# Editing an antibody Fv against polysialic acid O-acetyltransferase

The target was a bacterial polysialic acid O-acetyltransferase.

Target sequence: MEVVILNNLIKDAKYLDIKSAPVVIEDHVWIGFNVAILKRVTIGKVAIIGAGSVVTQDVEPFTVVAGNPAKIIKRL

Starting heavy (HC) and light (LC) chains, each numbered sequentially: VH: QVQLQESGPGLVKPSQTLSLTCSFSGFEFIYLAIKLGWIRQPSGKGLEWLAYINVDDDTSYNPSLKSRLTISKDTSKNQVSLKITSVTAADTAVYFCARAKFNNLDYWGQGTLVTVSS VL: DIQMTQSTSSLSASVGDRVTITCRASQRIENLLAWYQQKPGKAVKLLIYYASTLQSGVPSRFSGSGSGTDYTLTISSLQQEDFATYFCQQHYSSPITFGQGTKLEIK

Here is the predicted structure of the unmutated complex.
């Protein structure tokens, strides 16, 4: 099990090299400070990840998640 | 370019097992949000979801058919297969292979007709 | 199981018309609804997902709207290539289910 740790805000997944990356981050995703994301997880478009979260499962588009493990807070 | 191609027997006798294969290409099957699956459509009728499988062999089945369905994959051949046991005339349909991303079916094969007849 | 109902099984229209196709869920599905286009002899095509998001490569004359249990697909100015059968689909709860389809025919 491999983990990608993102310590900076990311606003456009197109700036990551998705062909070789273990994590997919789609367009217009907002990721809070100090988030860990498991390998092979996809963060869907317009999703919001709360700061300090550990994302262990895919995040559907238009969804706000937070916590360790991250869980759905609300749908946008 | 994502491509999906179904292959099936065309004709199957009642009580036999129906086996279908889907060959896929044009994407990496390594991400958990991507599933491959089967949908069927009897003539002149609606679509019925049958099964999904993801890269980790996590499977899900339509509960109305679950006891008769088996989905599997062979990643070295880029193939996904479906078996339906104990077929009847009610299993006559066009069978589609499809890719799902977050359960939205963004690519479909053109379908293969299977007829169950004695 | 969530039943998806498309109350109109066929609809006649002319090129240039504005067409709406409706879909009703048996319970709230939180916009987890997709629209598909099916033509004989061709692969099924995803048009709209999450109720209103247009799939890449789909013409902008297609749009989706709705919430709760009631959803619509709109074609703002019908083209010759738009004559097809249209299905809605929910993925709010397993099993995923489809509407029975609305066939759009030449008037």
């Amino acid at each position: 099990m491999e983990v990608v740790i993102l310590n900076n805000l990311i606003k456009d997944a197109k700036y990551l090299d998705i062909k070789s990356a273990p994590v997919v981050i789609e367009d217009h995703v907002w990721i809070g400070f100090n988030v860990a994301i498991l390998k092979r997880v996809t963060i869907g478009k317009v999703a919001i990840i709360g700061a300090g979260s550990v994302v262990t499962q895919d995040v559907e588009p238009f969804t706000v998640v937070a916590g360790n493990p991250a869980k759905i807070i609300k749908r946008l | 370019q994502v491509q999906l191609q179904e292959s099936g027997p065309g004709l199957v006798k009642p009580s036999q097992t129906l086996s279908l294969t889907c060959s896929f290409s044009g994407f990496e099957f390594i991400y958990l949000a991507i599933k491959l699956g089967w949908i069927r459509q009897p003539s002149g009728k609606g679509l019925e979801w049958l099964a999904y499988i993801n890269v980790d062999d996590d499977t899900s089945y339509n509960p109305s058919l679950k006891s008769r369905l088996t989905i599997s994959k062979d990643t070295s051949k880029n193939q996904v297969s479906l078996k339906i046991t104990s077929v009847t005339a009610a299993d006559t349909a066009v069978y589609f292979c499809a890719r799902a991303k977050f359960n939205n079916l963004d690519y479909w094969g053109q379908g293969t007709l299977v007829t169950v007849s004695s | 199981d969530i039943q998806m109902t498309q109350s109109t099984s066929s609809l006649s229209a002319s090129v240039g018309d504005r067409v709406t196709i409706t879909c009703r869920a048996s319970q709230r599905i939180e916009n987890l609804l997709a629209w598909y286009q099916q033509k004989p002899g061709k692969a099924v095509k995803l048009l709209i997902y999450y109720a209103s998001t247009l799939q890449s490569g789909v013409p902008s004359r297609f749009s989706g709207s709705g919430s709760g249990t009631d959803y619509t697909l709109t074609i703002s100015s019908l083209q010759q290539e738009d004559f097809a059968t249209y299905f809605c689909q929910q993925h709010y709860s397993s099993p995923i289910t489809f509407g029975q389809g609305t066939k759009l025919e030449i008037k």

All structures and outcomes here were predicted by computation, and none was checked at the bench.

## HC Phe102Met

The first mutant put methionine in place of HC Phe102, whose ring lay against target Thr42, Gly44 and the stretch from Asp58 to Pro61. This CDR-H3 edit tended to worsen predicted binding. The methionine could not be placed reliably, but a flexible chain probably covered that patch less well than a flat ring.

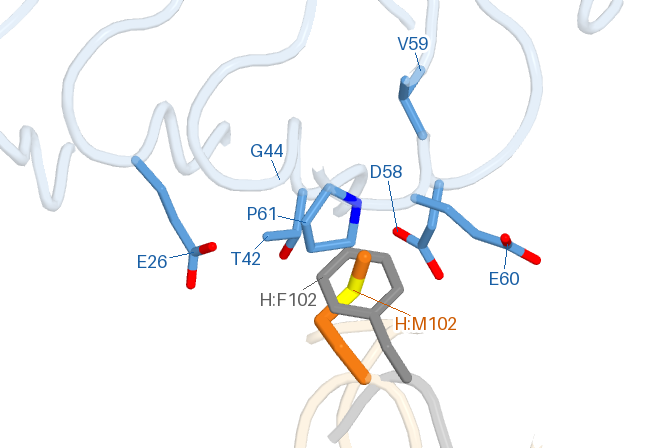
HC Phe102Met beside target Thr42, Gly44 and Asp58 to Pro61, with the old side chain gray, the new one orange and target residues blue. Here and below, any dashes link polar atoms that lie close in one sampled model; the discussion ignores those that don't recur across predictions.

## HC Ala33Pro

HC Ala33, in CDR-H1, touched target Asp58 and hydrogen-bonded to it through the backbone. Relative to the best design so far, still the starting one, proline did not appreciably alter the predicted association.

Its ring rested on target Thr42 and Asp58, and LC Thr53 settled against target Phe62. These gains may have offset the losses: HC Tyr31 left target Arg40, HC Leu32 lost its backbone hydrogen bond to that arginine, and LC Tyr50 lost its bond to target Glu60.

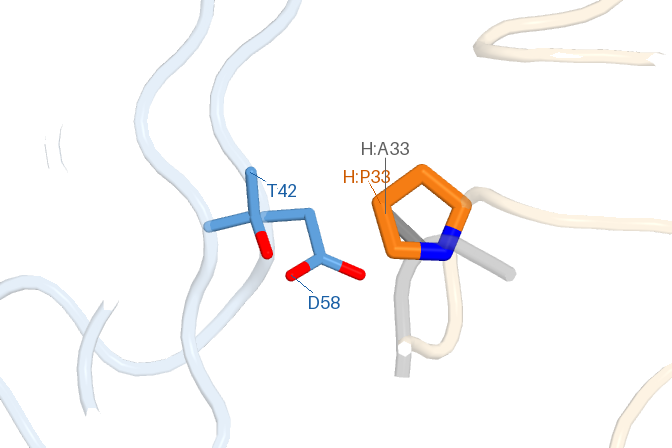
HC Ala33Pro with target Thr42 and Asp58.

## HC Phe102Ser

Serine next replaced the HC Phe102 ring that spanned target Thr42, Gly44 and Asp58 to Pro61. Predicted affinity for this mutant fell sharply. No trustworthy structure emerged, though a small polar residue faring so badly suggested that the site needed a broad nonpolar surface.

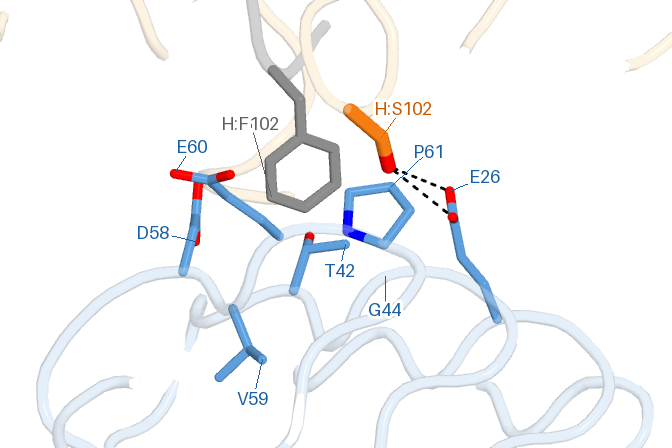
HC Phe102Ser with target Thr42, Gly44 and Asp58 to Pro61.

## HC Asp56Ile

Consider HC Asp56Ile, which removed a CDR-H2 carboxylate that formed a salt bridge with target Arg40. It tended to worsen modelled binding. The mutant's geometry was uncertain, but isoleucine cannot pair with a charge, so the missing bridge was the likely cost.

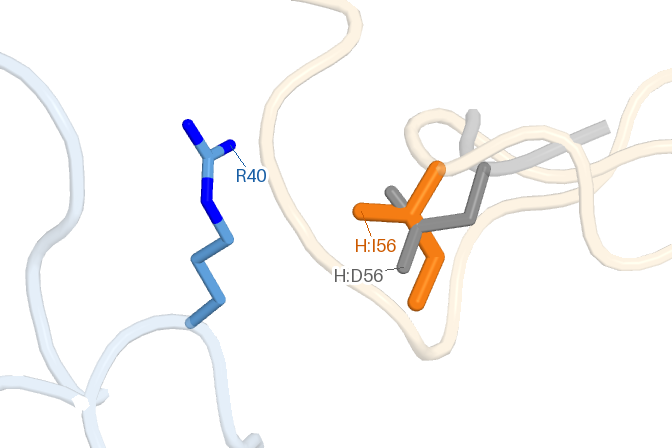
HC Asp56Ile with target Arg40.

## HC Ala33His

Histidine was tried in place of HC Ala33, the small residue against target Asp58. Compared with the best design so far, the computed association was about the same. The histidine kept the backbone bond to Asp58 and both touched and hydrogen-bonded to target Thr42. In an apparently even trade, target Arg40 lost its contact with HC Tyr31 and its backbone bond to HC Leu32, while HC Phe102 came off Asp58.

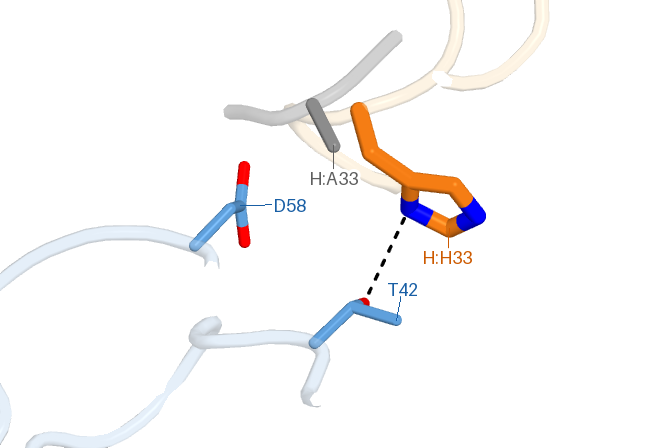
HC Ala33His with target Thr42 and Asp58.

## LC Thr53Tyr

LC Thr53, in CDR-L2, only grazed target Lys45 and Phe62. Predicted affinity for the tyrosine mutant stayed roughly level. The new ring leaned on Phe62, but extra contact at this edge of the interface seemed to be worth little.

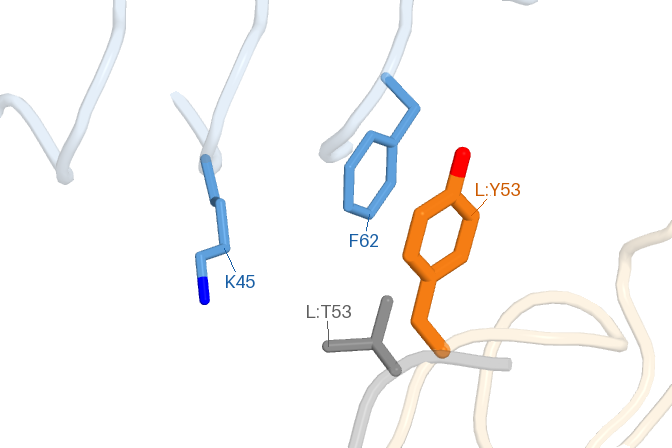
LC Thr53Tyr with target Lys45 and Phe62.

## LC Glu30Asp

LC Glu30Asp shortened a CDR-L1 side chain that lay along target Arg75 and formed a salt bridge with it. The edit tended to leave predicted binding alone. Aspartate kept both interactions, suggesting that the charge mattered more than the reach.

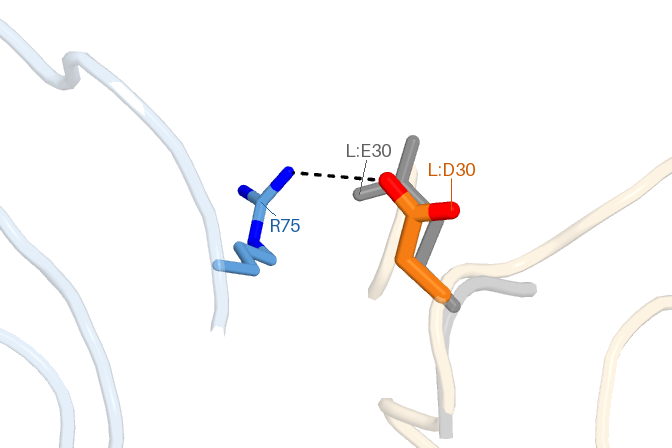
LC Glu30Asp with target Arg75.

## HC Tyr31Asp

HC Tyr31, in CDR-H1, rested against target Pro22, Val24 and Arg40. Relative to the best design so far, aspartate here greatly weakened the predicted association. There was no dependable model of its contacts. Even with Arg40 nearby, a short charged group was presumably a poor partner for the nonpolar proline and valine.

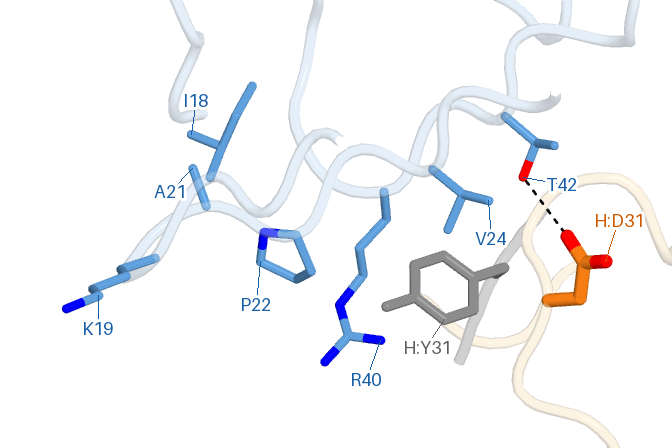
HC Tyr31Asp with target residues including Pro22, Val24 and Arg40.

## LC His91Tyr

LC His91, in CDR-L3, hydrogen-bonded to target Glu60. With tyrosine in its place, predicted affinity hardly moved. The tyrosine found no lasting contact with the target. LC Tyr50 let go of target Glu60 and Pro61 and bonded to the backbone of target Leu76, while LC Thr53 met target Phe62, a rearrangement that may have compensated.

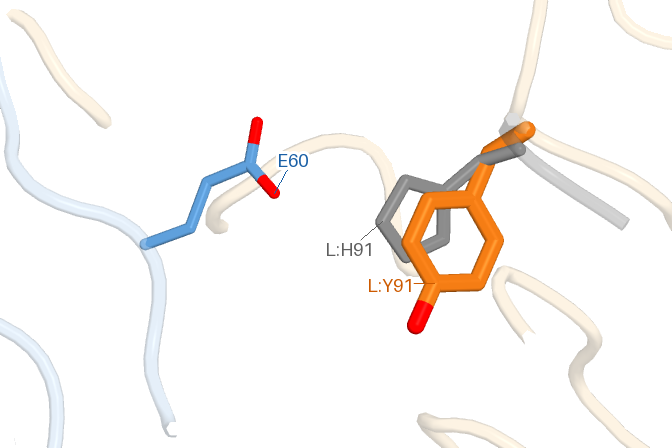
LC His91Tyr with target Glu60.

## LC Leu32His

Consider LC Leu32His, at a CDR-L1 position where leucine just brushed target Glu60 and Arg75. It tended to improve predicted binding, and this mutant became the best design so far. The histidine hydrogen-bonded to Glu60, and giving that carboxylate a polar partner plausibly explained the gain.

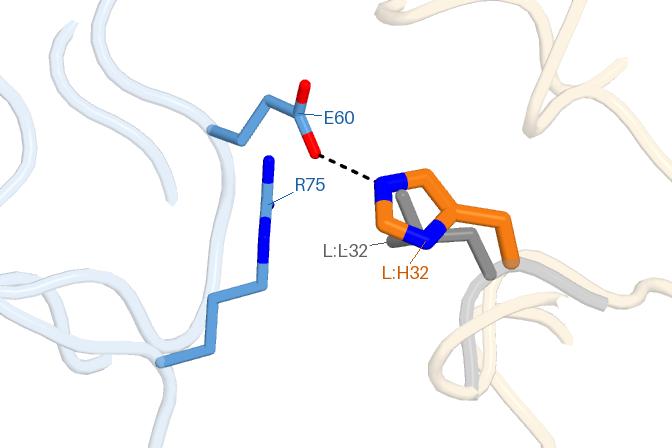
LC Leu32His with target Glu60 and Arg75.

## HC Ala33Pro alongside LC His32

With LC His32 carried forward, proline again replaced HC Ala33, which still touched target Asp58 and bonded to it through the backbone. Against the best design so far, the modelled association was much weaker. No reliable arrangement was found. Proline lacks a backbone NH to donate, but that was equally true when it was tolerated earlier, so the difference went unexplained.

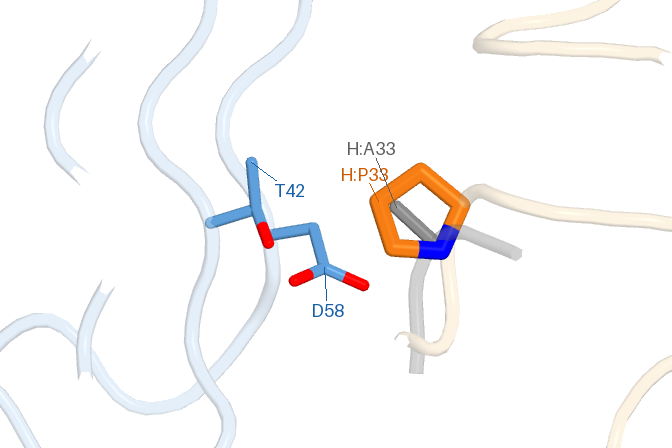
HC Ala33Pro with target Thr42 and Asp58.

## HC Tyr31Val

Valine replaced the HC Tyr31 ring that covered target Pro22, Val24 and Arg40. Predicted affinity went down. The valine reached only Arg40, and HC Ala33 shifted its packing from target Asp58 to Thr42. Nonpolar character was apparently insufficient without the size to reach the Pro22 and Val24 patch.

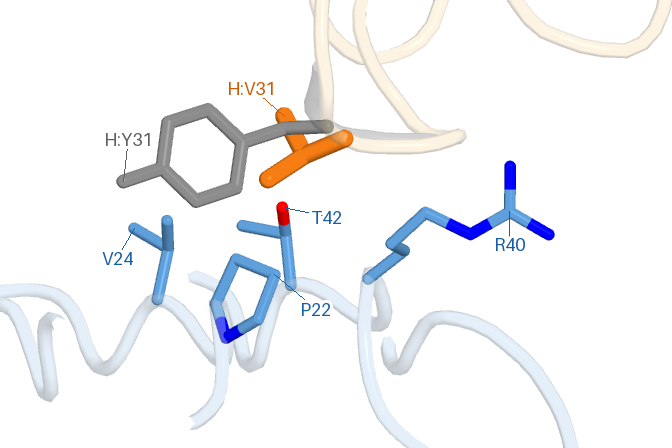
HC Tyr31Val with target Pro22, Val24, Arg40 and Thr42.

## LC Thr53Arg

LC Thr53Arg put a long, basic side chain where threonine had skimmed target Lys45 and Phe62. It tended to worsen computed binding. Arginine lay against Phe62, as the tolerated tyrosine had, so the penalty may have come from its positive charge near Lys45.

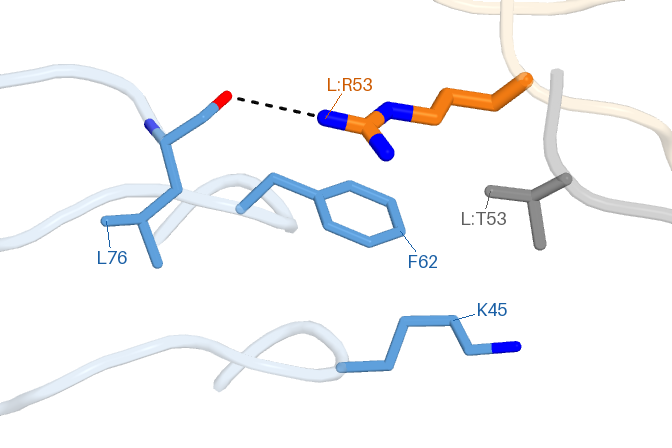
LC Thr53Arg with target Lys45, Phe62 and Leu76.

## HC Leu32Arg, Ala33Pro and Lys101Tyr

This mutant combined three edits. HC Leu32 had touched target Arg40 and shared a backbone hydrogen bond with it, HC Ala33 had held target Asp58, and HC Lys101, in CDR-H3, had formed a salt bridge with target Glu26. Relative to the best design so far, the combination strengthened the predicted association, and all three edits were kept.

HC Arg32 made a salt bridge with Asp58, lay against Arg40 and hydrogen-bonded to its backbone, although this brought two positive charges close. HC Pro33 sat on target Thr42 and Asp58, and HC Tyr101 both touched and hydrogen-bonded to Glu26. Elsewhere, LC His32 gained packing against target Glu60 and a hydrogen bond to target Arg75, while HC Tyr31 lost Arg40.

The new bridge may have made up for the backbone bond to Asp58 that went with the alanine. Since the edits arrived together, however, none could be given the credit.

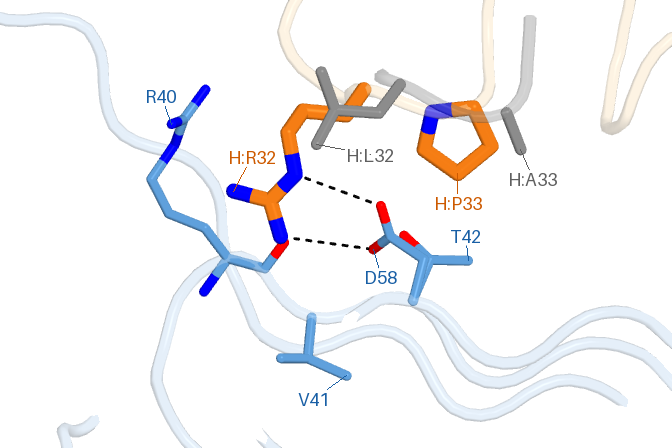
HC Leu32Arg and Ala33Pro with target Arg40, Val41, Thr42 and Asp58.

## LC Tyr49Trp

LC Tyr49, a framework residue, made only glancing contact with target Lys45. Predicted affinity for the tryptophan mutant dropped. The larger ring did reach target Pro61 and Phe62, so the contacts alone did not explain the loss.

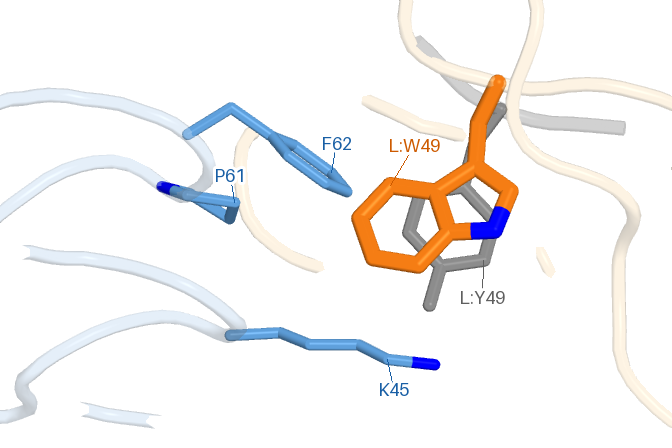
LC Tyr49Trp with target Lys45, Pro61 and Phe62.

## LC His32Leu

Consider LC His32Leu, which restored the original leucine where histidine now touched and hydrogen-bonded to both target Glu60 and Arg75. It tended to improve predicted binding and was kept. Leucine retained only the packing against Arg75, while LC His91 gained a hydrogen bond to Glu60. Perhaps the two histidines had competed for that carboxylate once the HC had changed. In any case, the preferred residue here depended on the rest of the design.

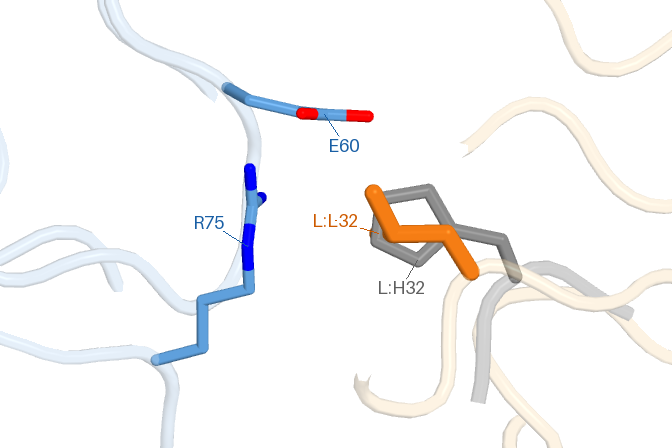
LC His32Leu with target Glu60 and Arg75.

## The final design and what the predictions favored

That last mutant was the best overall, differing from the start only by HC Leu32Arg, Ala33Pro and Lys101Tyr. It was predicted to bind far better than the starting design, with moderate confidence in the modelled interface.

Final sequence: VH: QVQLQESGPGLVKPSQTLSLTCSFSGFEFIYRPIKLGWIRQPSGKGLEWLAYINVDDDTSYNPSLKSRLTISKDTSKNQVSLKITSVTAADTAVYFCARAYFNNLDYWGQGTLVTVSS VL: DIQMTQSTSSLSASVGDRVTITCRASQRIENLLAWYQQKPGKAVKLLIYYASTLQSGVPSRFSGSGSGTDYTLTISSLQQEDFATYFCQQHYSSPITFGQGTKLEIK

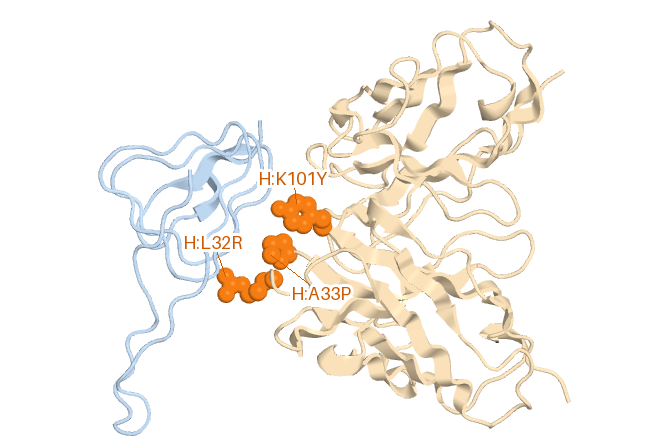
The final complex, with the target pale blue, the binder pale orange and the side chains that differ from the start as orange spheres.

The predictions favored aromatic rings at two positions: HC Phe102 over target Thr42, Gly44 and Asp58 to Pro61, and HC Tyr31 against target Val24. Small polar replacements were very costly at both, and nonaromatic hydrophobic ones also fell short.

Around these rings, the favored design gave the target's charges suitable partners. HC Asp56 paired with target Arg40, and either acidic residue at LC position 30 served for target Arg75. HC Arg32, Pro33 and Tyr101 were favored as a set, engaging target Arg40, Thr42, Asp58 and Glu26. With that set present, leucine was preferred to histidine at LC position 32, leaving LC Tyr50 and His91 to hydrogen-bond to target Glu60.

The predictions argued against swapping the acid at HC position 56 for a hydrophobe, placing a positive charge near target Lys45, or introducing HC Pro33 without its companions. They also gave no reward for larger LC side chains against target Phe62.